# Reshaping a minibinder on a Sulfurimonas cupin

The surface covered by our binder had two parts: a stretch of strands and loops, and a helix near the target's C-terminus. The target was a cupin domain-containing protein from an unclassified Sulfurimonas, and the binder was a pair of helices, 67 residues in all.

Target sequence: MKIYTFLEAPHFGERVVVEKMLETPFSKEIRICMAKGNIMRGHTAPGPITIMVLEGCVTLTSNGDAADLECGEMVCFDAHVPHSLEARTKSIIRLTLSKGDALKRVIDLVKTDGVLGKSVV

Starting binder: SKEAQRNALRLMERKLDAMADRMIDMMLEILQAEDPGEAERILEDYERAFEEVAEQYLRLRRELENQ

Predicted starting complex, target first:
């Protein structure tokens, strides 16, 4: 058994600092350290993700919607949803990326009507 | 045979999971890169390859379900 602590020895700089803390059978667990004013422009992921603020406050933007997330708050995004973060204060974030379920999501999207807005041909 | 088709589906499932895992690692590298342009292009190409495998999987799965 190994214990991982996201709040110990954080690293901050002019750009976001991204560190993979551990990999489980079902997830990759990432620490993102953001100095005040740092921006992380999101890319889509092949599976759902969660973003949890462990310390500080960030503004999360996705598809024109924006919300502030503070310590202890979490959001979940489905696969392929673009997002970005801006640190309002010095922040430590846990990013969880799902693994081993990419195929299930492809199947679920097609089963709902065979023609979801993403048009898998 | 149905058993051969089911085995092919299982192999494709593992391949899709491995490709998705690699895309995550590529995305994490892009987030830290000073000049991510080439890495982004490589990821985009890899995403298209993933979609091709997913299409093949869904086609075979549909064929099996119709038998």

All the structures and binding effects here came from prediction, not measurement. Each design was compared with the best so far, which we will call the working design.

## Q32E

We began at the end of the binder's first helix, where Gln32 hydrogen-bonded to the target's Arg15 and Val18. The bottom line on Q32E was that predicted binding was unaffected. Glutamate kept both bonds, so the amide seemed dispensable. We stayed with glutamine.

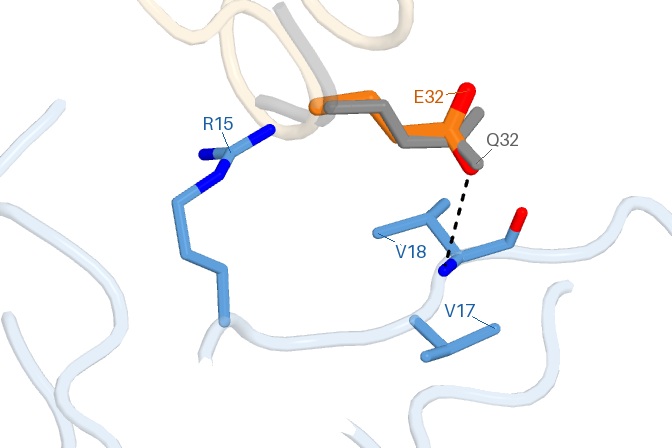
Q32E beside target Arg15, Val17 and Val18, with the old side chain gray, the new one orange and target residues blue. These views use one predicted model apiece and draw its polar contacts as dashes; some don't hold up in repeat predictions, and the text doesn't count them.

## A54G

Ala54, in the binder's second helix, rested against target Val106. With A54G in place, the binder was predicted to outbind the working design, and replaced it. Glycine only grazed Val106. Losing the methyl may have let the helices settle differently, but the contacts offered no clear explanation.

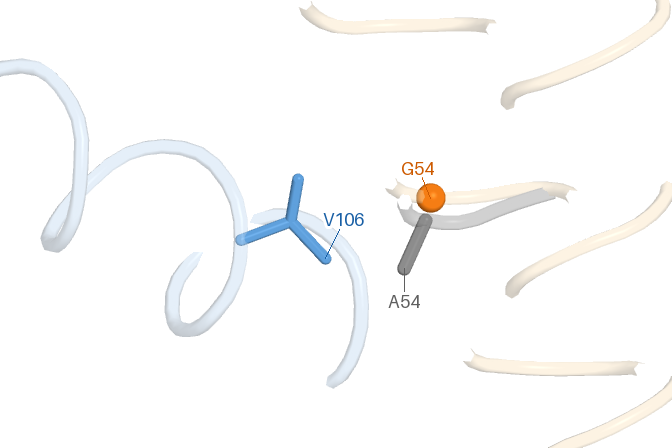
A54G beside target Val106.

## E13R/E34D/R61V

Binder Glu13 had no stable partner, Glu34 formed a salt bridge with target Arg15, and Arg61 brushed target Ile107. The prediction for this trio was unfavorable. Arg13 reached target Asp101 and Leu103, Asp34 kept the bridge but lost its packing, and Val61 made no lasting contact. No single change could be blamed.

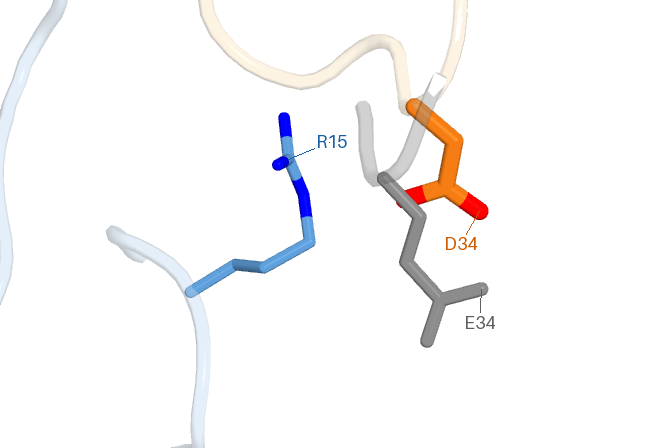
E34D beside target Arg15.

## L16V/A20V/E47Y

These binder positions made only glancing contacts: Leu16 with target Ala102 and Leu103, Ala20 with Ala102, and Glu47 with Pro46 and His80. The model reported impaired binding. All three replacements packed against the target, tyrosine reaching His80 and Leu109, but binder Phe50 lost target Ala102 and other contacts shifted. The added packing may have disturbed the fit elsewhere.

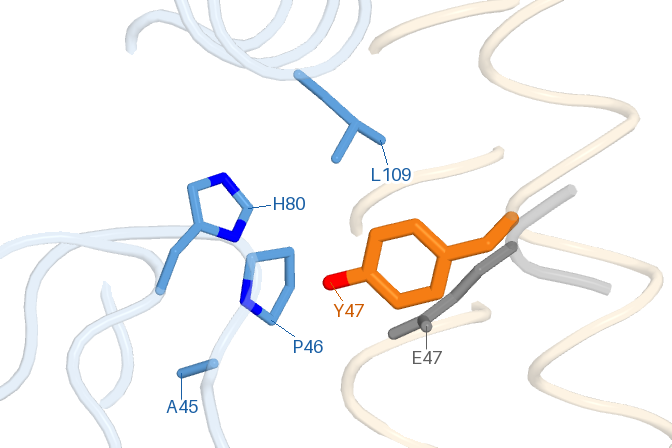
E47Y beside target Ala45, Pro46, His80 and Leu109.

## E13R

Here the binder's unpartnered Glu13 was changed alone. The computed verdict was poorer binding. Arginine lay against target Leu103 without bridging to Asp101, while binder contacts with target His43 and Arg41 disappeared. A small local gain may have cost more at the far end of the interface.

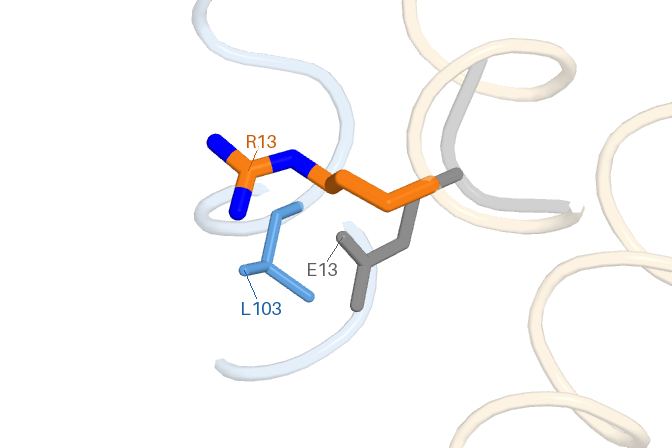
E13R beside target Leu103.

## L16E

Binder Leu16 lightly touched target Ala102 and Leu103. With L16E in place, the binder was predicted to fall far short of the working design. No reliable bound arrangement emerged. Placing a charge against that nonpolar patch was probably costly.

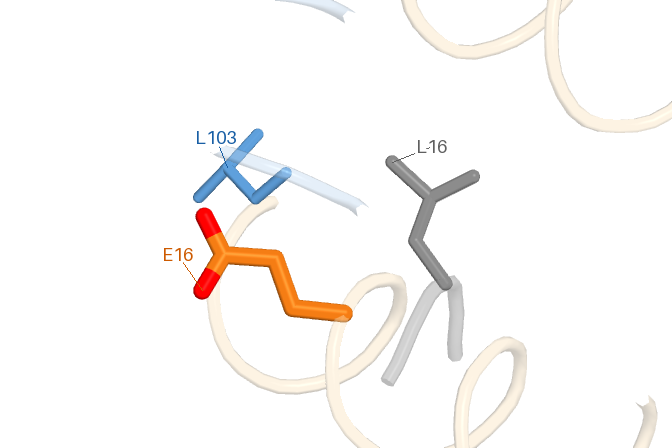
L16E laid onto the working design's pose, beside target Leu103.

## E47L

Binder Glu47 sat just within reach of target Pro46 and His80. For the target, E47L was computed to be strongly unfavorable, and the binder could not be placed with confidence. Such faint contacts hardly explained this, though a polar group may matter beside the histidine.

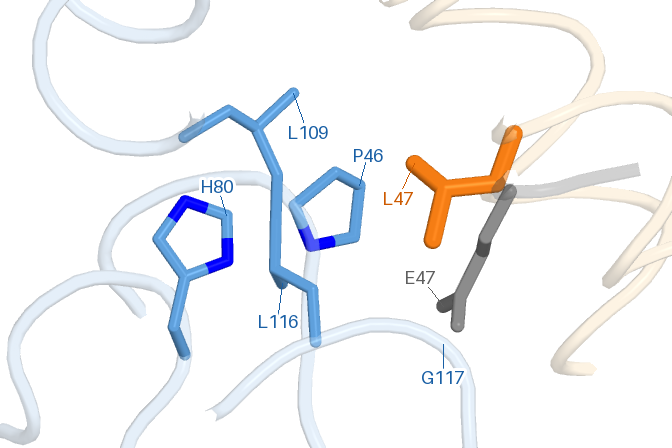
E47L near target Pro46, His80 and Leu109.

## Y57V

Binder Tyr57 leaned on target Leu103. The model returned weaker binding for Y57V. Valine still reached Leu103, but binder Met27 lost target His43 and Pro46, and binder Asp17 came near the similarly charged target Asp101. The large ring may have helped hold the binder in position.

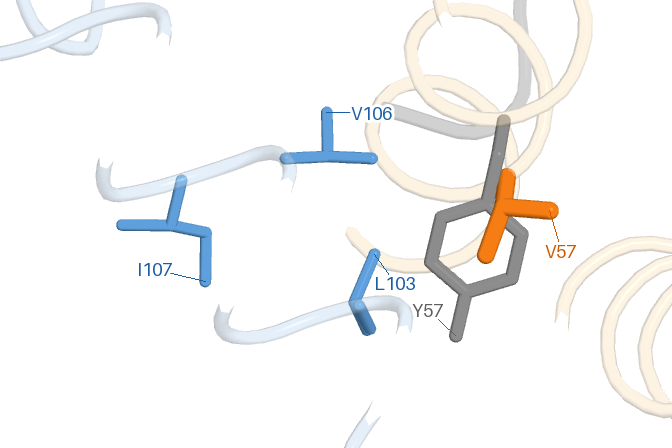
Y57V beside target Leu103, Val106 and Ile107.

## P36A

Pro36, at the start of the binder's second helix, lay against target Arg41. The upshot for P36A was no change in predicted binding. Alanine scarcely reached Arg41, suggesting that this contact contributed little. Proline stayed.

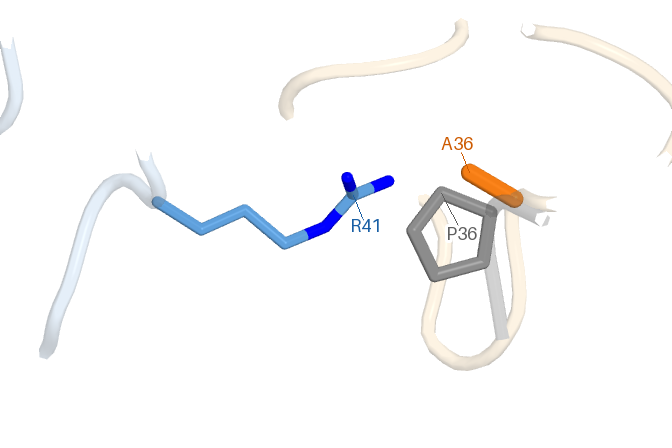
P36A beside target Arg41.

## M27F/L28I

In the first helix, binder Met27 covered target His43, Ala45, Pro46 and Leu97, while binder Leu28 met target Ile30. With M27F/L28I in place, the binder was predicted to beat the working design, and we carried both forward. Phenylalanine added target Thr44, and isoleucine added target Lys28 and Leu97. The pair probably filled this largely nonpolar surface better, though their shares could not be separated.

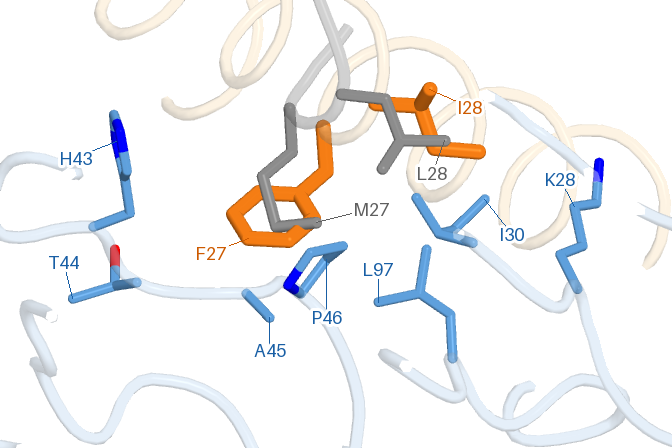
M27F/L28I among target Lys28, Ile30, His43, Thr44, Ala45, Pro46 and Leu97.

## E34Q/Y57F/L58A

Binder Glu34 now rested on target Arg15, Tyr57 had no persistent contact, and Leu58 touched target Val106. This combination was predicted to be highly unfavorable, with no trustworthy complex. Shrinking Leu58 could have removed hydrophobic support, but losing the charge at 34 or the hydroxyl at 57 might also have mattered.

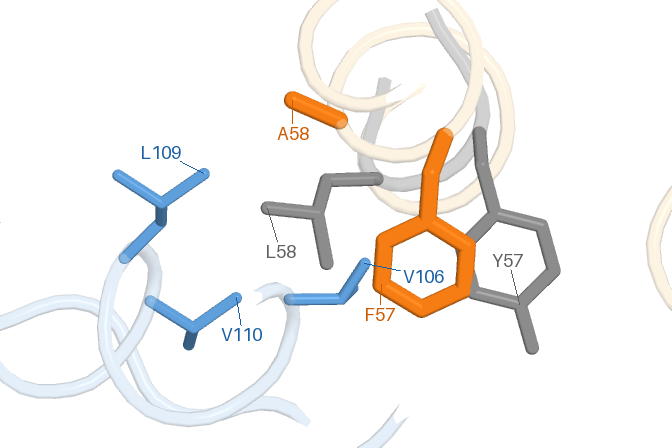
L58A and Y57F laid onto the working design's pose, beside target Val106, Leu109 and Val110.

## F50W

Binder Phe50 lay against target Ala102 and Arg105. The model's answer for F50W was improved binding, making this the working design. Tryptophan covered target Ala102 and Val106, binder Glu47 gained a hydrogen bond to target His80, and binder Tyr57 reached target Ile107. The larger ring seemed to seat the binder better along the target's helix.

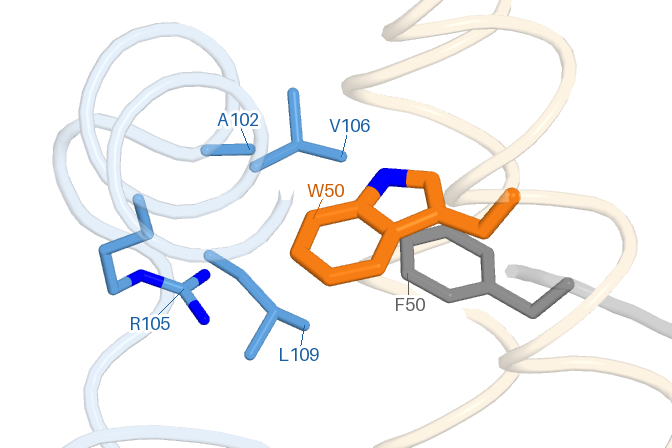
F50W beside target Ala102, Arg105, Val106 and Leu109.

## L16I/I28S/R61P

Binder Leu16 touched target Val106, Ile28 contacted target Lys28, Ile30 and Leu97, and Arg61 sat near the positive target Lys111. The bottom line was far poorer predicted binding, without a credible pose. Serine would give up nonpolar packing and proline could disrupt the second helix, but neither was tested alone.

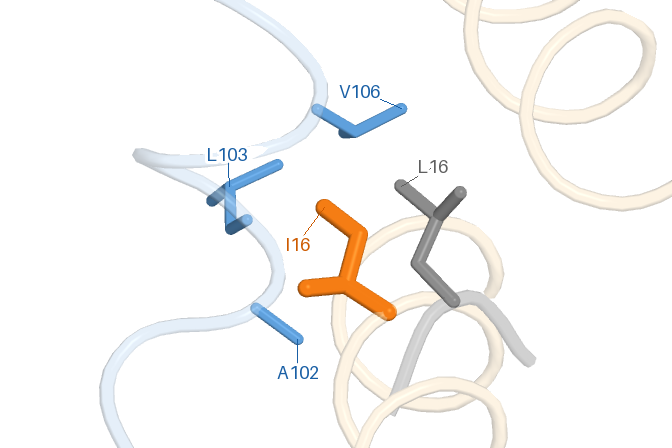
L16I laid onto the working design's pose, beside target Ala102, Leu103 and Val106.

## D21F

Binder Asp21 formed a salt bridge with target Lys28, despite the nearby negative charge of target Glu23. With D21F in place, the binder was expected to underperform the working design by a wide margin. Phenylalanine lay on target Lys99, the bridge was gone, and several contacts with the target's helix were lost. A greasy ring probably suited this charged spot poorly.

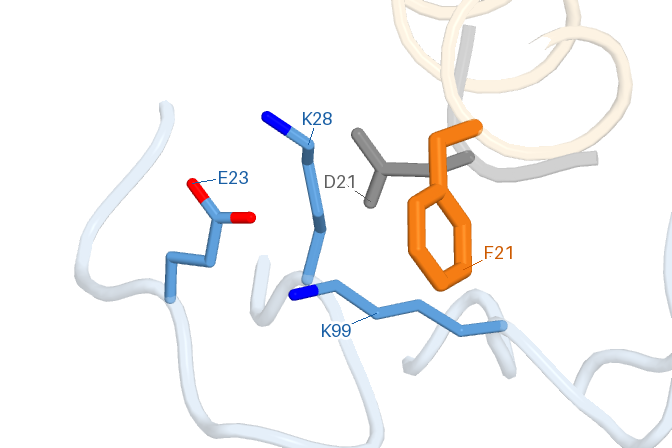
D21F near target Glu23, Lys28 and Lys99.

## L16I/I24L/E55R

Binder Leu16 contacted target Val106, Ile24 met target Lys28, Leu97 and Lys99, and Glu55 rested on target Val110. The prediction was favorable, and all three entered the working design. Ile16 added target Ala102 and Leu103, Leu24 added Pro46, and Arg55 formed a salt bridge with Asp113. Any of these could have helped. Since L16I appeared here too, the serine and proline looked the likelier culprits in L16I/I28S/R61P.

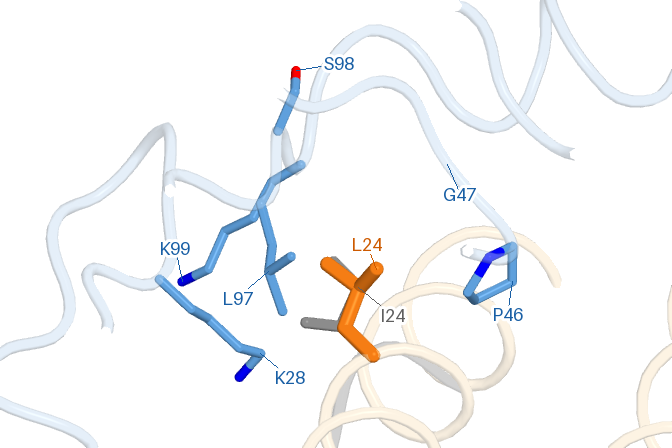
I24L among target Lys28, Pro46, Leu97 and Lys99.

## L58V

Binder Leu58 now lay against target Ile107 and Lys111. The model showed essentially unaltered binding for L58V. Valine held only Ile107, and binder Arg55 lost its salt bridge, suggesting that neither lost contact was essential. We kept leucine.

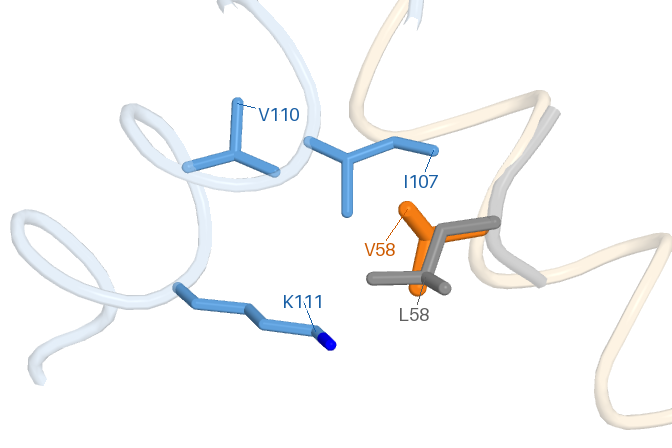
L58V beside target Ile107, Val110 and Lys111.

## D21N

Binder Asp21 still sat between its partner, target Lys28, and the repelling target Glu23. The verdict on D21N was about the same predicted binding, so aspartate remained. Asparagine hydrogen-bonded to Lys28, perhaps offsetting a weaker attraction by removing the repulsion. Together with D21F, this suggested that polarity mattered here more than charge.

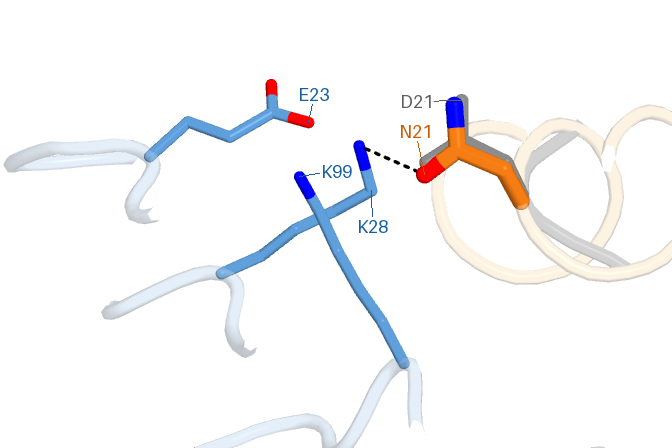
D21N near target Glu23, Lys28 and Lys99.

## What the predictions favored

The best design carried L16I/I24L/M27F/L28I/F50W/A54G/E55R. It was predicted to bind far better than the starting binder, with a confidently modelled interface.

Final binder: SKEAQRNALRLMERKIDAMADRMLDMFIEILQAEDPGEAERILEDYERAWEEVGRQYLRLRRELENQ

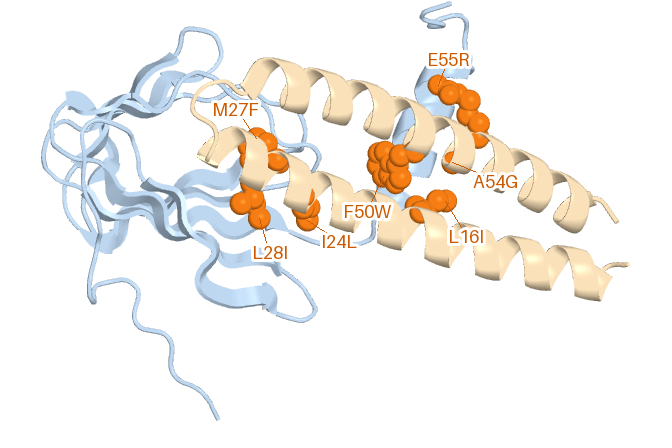
The final complex, with the target pale blue, the binder pale orange and side chains that differ from the start as orange spheres.

The predictions favored two hydrophobic patches. In one, binder Leu24, Phe27, Ile28 and Leu31 covered the target's strands and loops around Val18, Ile30, His43, Pro46 and Leu97. In the other, binder Ile16, Trp50, Tyr57 and Leu58 lined the target's helix at Ala102, Leu103, Val106 and Ile107. Large rings were preferred at binder positions 50 and 57, and glycine over alanine at 54, while valine sufficed at 58.

Around these patches, the models favored polar binder residues: aspartate or asparagine at 21 for target Lys28, glutamine or glutamate at 32 for target Arg15 and Val18, and glutamate at 47 for target His80. Arg55 paired with target Asp113, though its own contribution was uncertain.

The clearest things to avoid were glutamate at binder position 16, phenylalanine at 21 and leucine at 47, followed by arginine at 13 and valine at 57. Serine at 28, alanine at 58 and proline at 61 were suspect, but appeared only alongside other changes.